# Design review: a helical minibinder for a MarR-type protein

A lone tryptophan near the C-terminus marked the binding site on the target, an HTH marR-type domain-containing protein from Desulfitobacterium. The starting design, an 88-residue minibinder, met this helical surface mainly through its second and third helices.

Target sequence: MNQHDNFVNFQDISEFYNLMRQITRHIEIFRDNLAKKFNLSGAQLYLLYTLSLKEKCNYSELSKQSGLAKNTVSILVKSLLKENLLEQISEPRDGRITLLTLSIKGKELVQKMVLEAIVTRSEQLESLSKRLYSPKSEDVLSKLRDILDFWGT

Starting binder: MSESKSSFKKLQKQVEATQKVLEKIEGSDPSKEELKEILEVFIKLVEKFIELINKGDKSSIFILLEGAKDILKKIMRIFQRKLERFLE

However plausible they look, the structures and binding effects described here were computed, not measured.

## The central contact and its flanks

The first mutant carried L65I in binder helix 3, where leucine had rested against the target's F30 and W151. Swapping in isoleucine was predicted to make a stronger binder, and it was kept. I65 retained both partners and added target I27 and R31, while the binder's K69 lost target I27 and its F42 lost target I147. The branch nearer the backbone probably suited this hydrophobic patch.

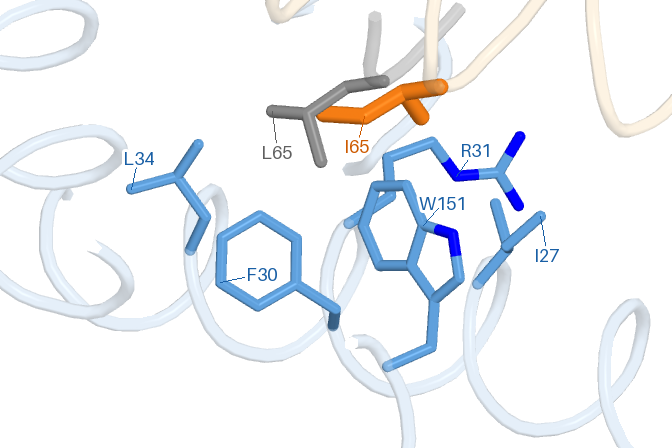
L65I beside target I27, F30, R31, L34 and W151, with the old side chain gray, the new one orange and target residues blue. Only one of the repeated predictions is pictured each time, with dashes for its possible hydrogen bonds; the text goes by what most predictions agree on, which may be fewer bonds.

The next mutant combined L35H and I43K in helix 2 with I63K in helix 3. Binder L35 had touched target I13, I43 had lain against target V140, K143 and L144, and I63 had grazed target Y49. Owing to these swaps, the modelled complex weakened sharply, and they were dropped. No reliable pose emerged. Putting polar groups against nonpolar surface, including a lysine beside target K143, was a plausible cause.

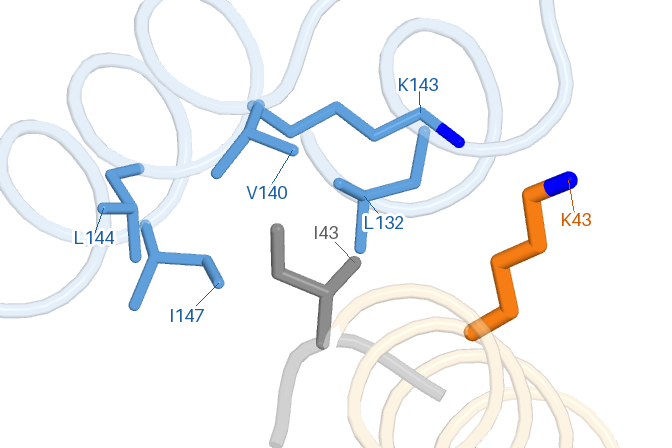
I43K overlaid on the earlier design's pose, with target L132, V140, K143, L144 and I147.

I61M, M76Y and F86I all lay in helix 3. The old residues had contacted, respectively, the target's A117 and I118; Y17, M20 and R21; and N9, F10 and I13. The trio was predicted to strongly disfavor complex formation and was discarded. The binder could not be placed with confidence, so crowding by the rigid tyrosine ring remained only a guess.

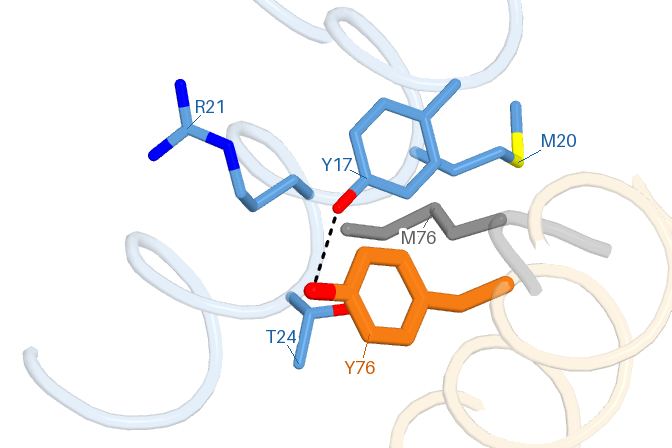
M76Y with target Y17, M20, R21 and T24.

L39M, E47S and F62W came next. In helix 2, L39 had sat among target F16, M20, V140 and L144, while E47 had met target L132 and Y133 and formed a salt bridge with K143. In helix 3, F62 had nestled among target L34, L45, Y49, M113 and V114. Against the best design so far, this mutant lost heavily on predicted binding and was set aside. Its pose was uncertain, but an oversized indole or the removed salt bridge may have contributed.

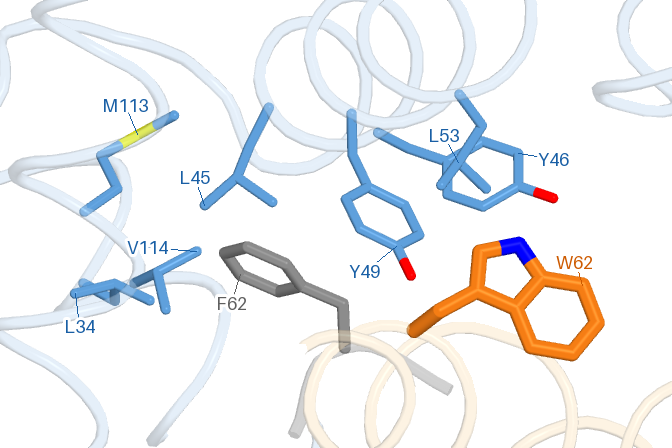
F62W overlaid on the earlier design's pose, with target L34, L45, Y46, Y49, L53, M113 and V114.

Another mutant joined F62K, in that same pocket, to A68D and L87V. Binder A68 had brushed target I27, and L87 had touched target F10. The computed result was much weaker binding with no dependable pose, so L65I remained the only retained swap. Burying charges at binder positions 62 and 68 was probably costly.

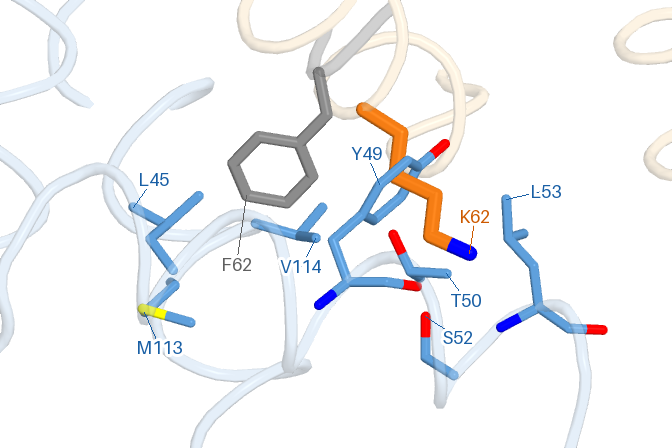
F62K overlaid on the earlier design's pose, with target L45, Y49, T50, S52, L53, M113 and V114.

## The target's terminal helices

L83I and F86M altered the end of helix 3, where L83 had covered target F10, I13, S14 and Y17, and F86 had met target N9, F10 and I13. Their predicted effect on binding was about neutral, and neither was kept. Both new residues held the same partners, and M86 also reached target N6, suggesting that this patch accepted varied hydrophobic shapes.

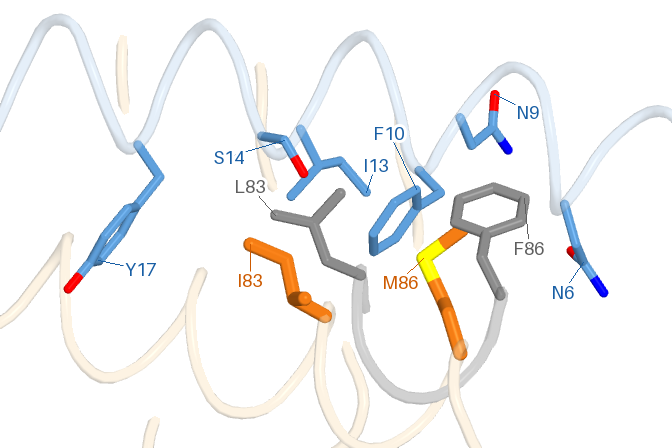
L83I and F86M with target N6, N9, F10, I13, S14 and Y17.

L39V and I75L changed two binder residues that shared target M20, with L39 also touching target F16, V140 and L144. Swapping in the pair left a stronger predicted binder, and both were carried forward. V39 touched just target V140 and L144, while L75 stayed on M20. Elsewhere, binder G67 gained a backbone hydrogen bond to target Y49 and binder I63 reached target L53, though some other contacts lapsed. The helices may have settled into a better fit.

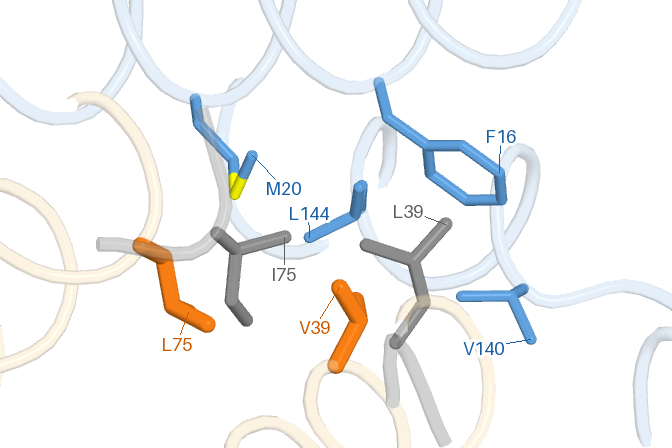
L39V and I75L with target F16, M20, V140 and L144.

E16Q in helix 1 accompanied I43F and V46A in helix 2. Binder E16 had skimmed target K54, I43 had contacted target V140, K143 and L144, and V46 had leaned on target I147. With these swaps the modelled complex weakened greatly, and none was retained. There was no trustworthy pose, but added bulk at 43 and lost bulk at 46 could have spoiled the fit against the target's C-terminal helix.

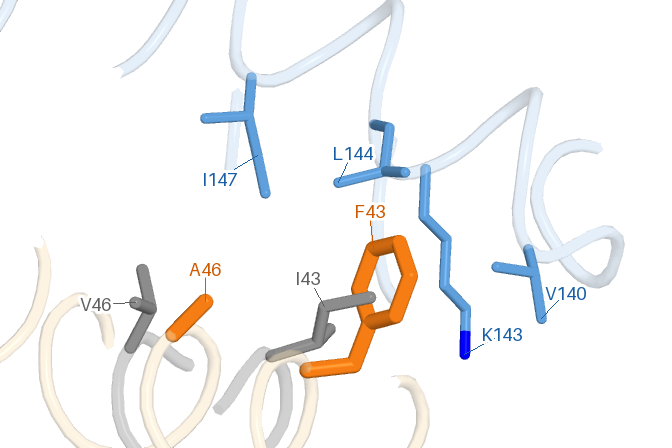
I43F and V46A with target V140, K143, L144 and I147.

## The charged rim and neighboring pockets

K58L stood alone, early in helix 3, where lysine had lain against target I118. It was predicted to strongly disfavor complex formation and was rejected. With no credible pose, the contacts could not explain why. The position may have needed a polar side chain despite its hydrophobic neighbor.

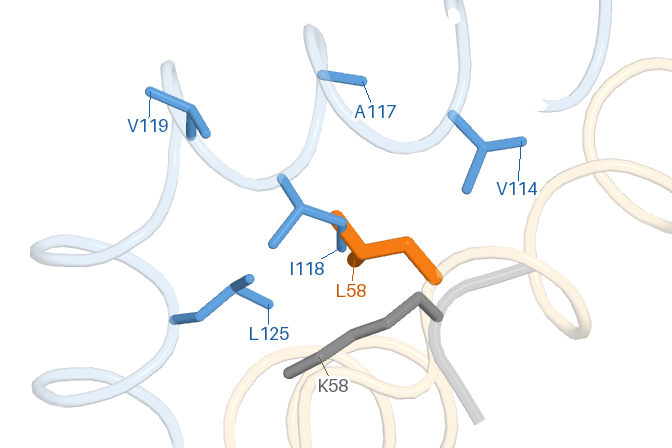
K58L overlaid on the earlier design's pose, with target V114, A117, I118, V119 and L125.

K32F in helix 2 came with F62L and K69R in helix 3. K32 had hydrogen-bonded to target N9, paired with D12 and touched I13. F62 had contacted target L45, L48, Y49 and V114, and K69 had met target I27 and E28. Against the best design so far, the mutant won on predicted binding and replaced it. F32 lay on target D12, I13 and F16, while L62 kept only target V114. R69 formed a salt bridge with target E28, though still near the like charge of R31. The aromatic packing or the new ion pair may have outweighed the lost contacts.

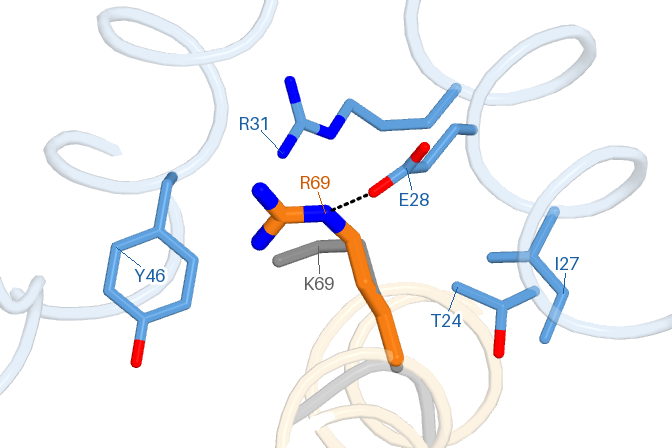
K69R with target T24, I27, E28, R31 and Y46.

E47M, I63V and M76I followed. Binder E47 had touched target L132 and paired with K143, I63 had met target Y49 and L53, and M76 had spanned target Y17, M20, R21 and T24. Tighter binding was computed for this set, which was adopted. M47 rested on target L132 and Y133, V63 only grazed target Y49, and I76 kept every partner but T24. Nonpolar packing at 47 perhaps repaid the lost salt bridge, although no swap was tested alone.

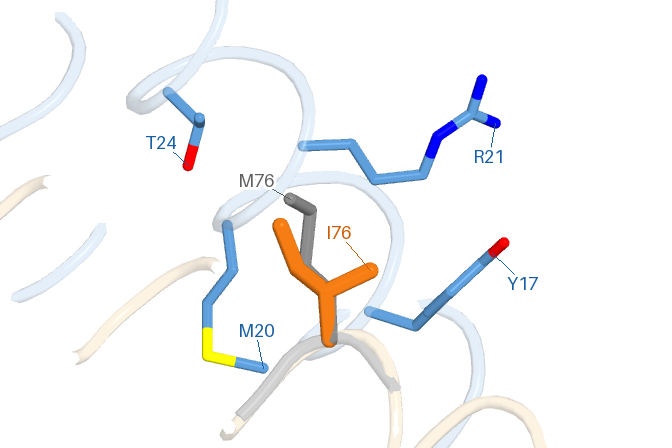
M76I with target Y17, M20, R21 and T24.

K58D, D70E and Q80K changed polar residues along helix 3. K58 had touched target I118, D70 had hydrogen-bonded to target Y46, and Q80 had lain on target Y17. The effect was a reduction in predicted binding, and the mutant was not kept. All three positions held their partners, but binder R69 lost its salt bridge to target E28, which may have accounted for the decline.

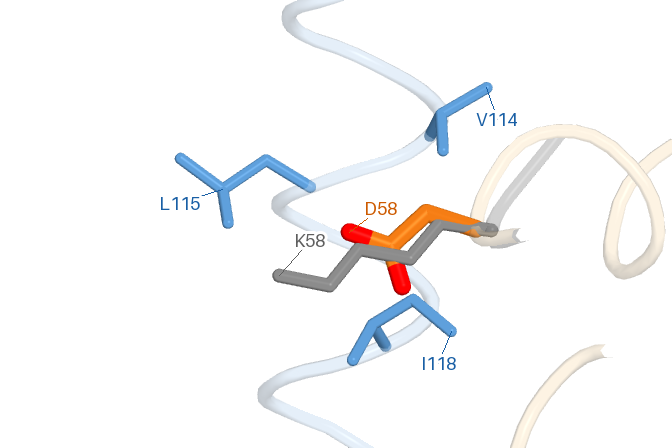
K58D with target V114, L115 and I118.

F8L, E51L and I61M placed one swap in each binder helix. F8 had contacted target L53, E51 had scarcely reached target Y133, and I61 had sat on target V114, A117 and I118. Swapping them in left an about equally good predicted binder, so they were not adopted. L8 and L51 mirrored the old contacts, and M61 traded target V114 for R121, apparently an even exchange. This made I61M a less likely sole cause of the earlier loss alongside M76Y and F86I.

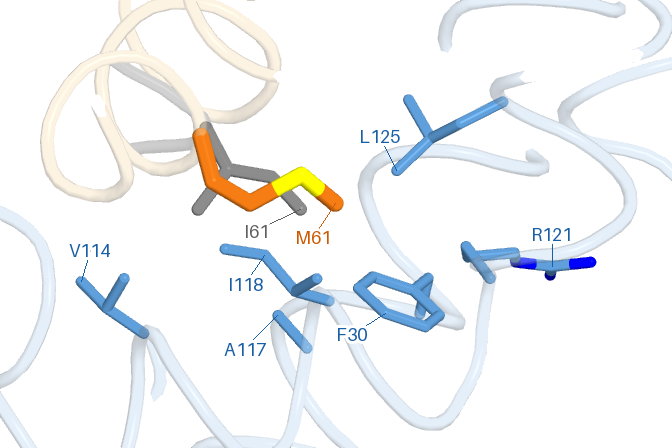
I61M with target F30, V114, A117, I118, R121 and L125.

E51D, K58D and A68S revisited binder residues that had, respectively, brushed target Y133, rested on I118 and grazed I27. Owing to these swaps, the modelled complex strengthened, and all were kept. D51 now lay against target Y133 and hydrogen-bonded to it, while the contacts at 58 and 68 were unchanged. The shorter acid plausibly positioned its carboxylate better. K58D had appeared in both a gain and a loss, so its own contribution stayed unresolved.

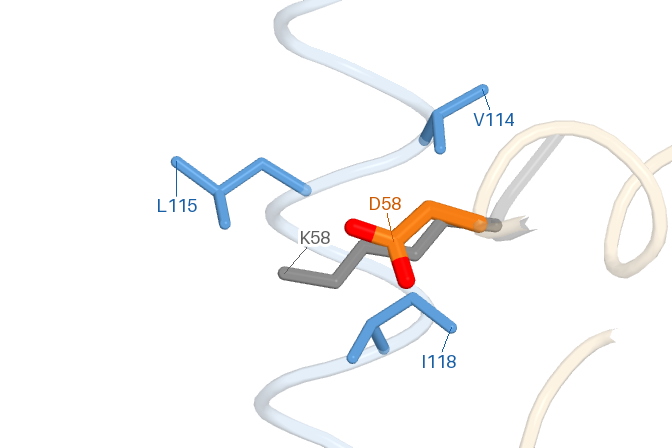
K58D beside target V114, L115 and I118.

F32R in helix 2 was combined with D70N and K82W in helix 3. F32 had covered target N9, D12, I13 and F16, D70 had hydrogen-bonded to target Y46, and K82 had touched target I13. The set was predicted to strongly disfavor complex formation and was dropped. R32 reached only target V8, N70 lost the hydrogen bond, and W82 found no stable partner. Binder E16 also lost a salt bridge with target K54. These losses probably acted together.

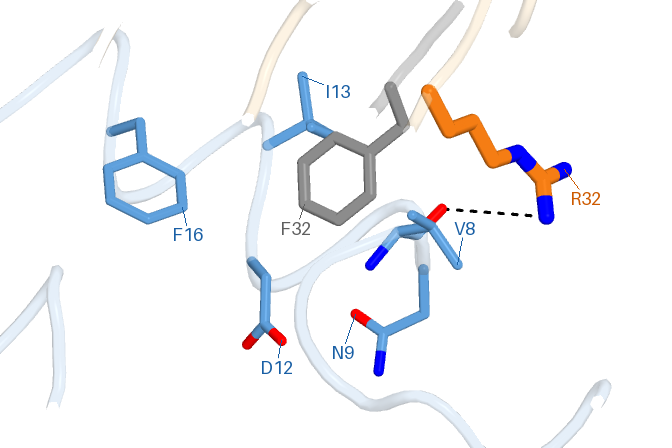
F32R with target V8, N9, D12, I13 and F16.

## The interface as a whole

The best design carried K32F, L39V, E47M, E51D, K58D, F62L, I63V, L65I, A68S, K69R, I75L and M76I. It was predicted to bind far better than the start, with a confidently modelled interface.

Final binder: MSESKSSFKKLQKQVEATQKVLEKIEGSDPSFEELKEIVEVFIKLVMKFIDLINKGDDSSILVLIEGSRDILKKLIRIFQRKLERFLE

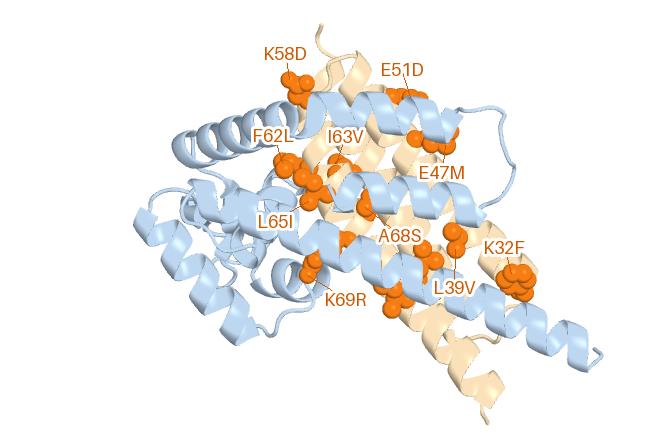
The final complex, with the target pale blue, the binder pale orange and side chains that differ from the start as orange spheres.

The predictions favored a long hydrophobic face on binder helices 2 and 3. At its center, L64 and the β-branched I65 met target W151, with the aliphatic I61 and L62 nearby on target V114. Binder F32, L72, L75, I76, F79, L83 and F86 covered the target's N-terminal helix from F10 to I23, and positions 83 and 86 tolerated other nonpolar shapes. Medium-sized nonpolar residues at binder 39, 43, 46, 47 and 50 lined the target stretch from L125 to I147.

Around that face, the favored designs kept polar side chains: arginine at 69 for target E28, aspartates at 51 and 70 for target Y133 and Y46, and a charged residue at 58. The predictions argued most directly against leucine at 58. Less certainly, because those swaps came in groups, they argued against charges at 43, 62, 63 and 68, larger aromatics at 43, 62, 76 and 82, and giving up the phenylalanine at 32 or the aspartate at 70.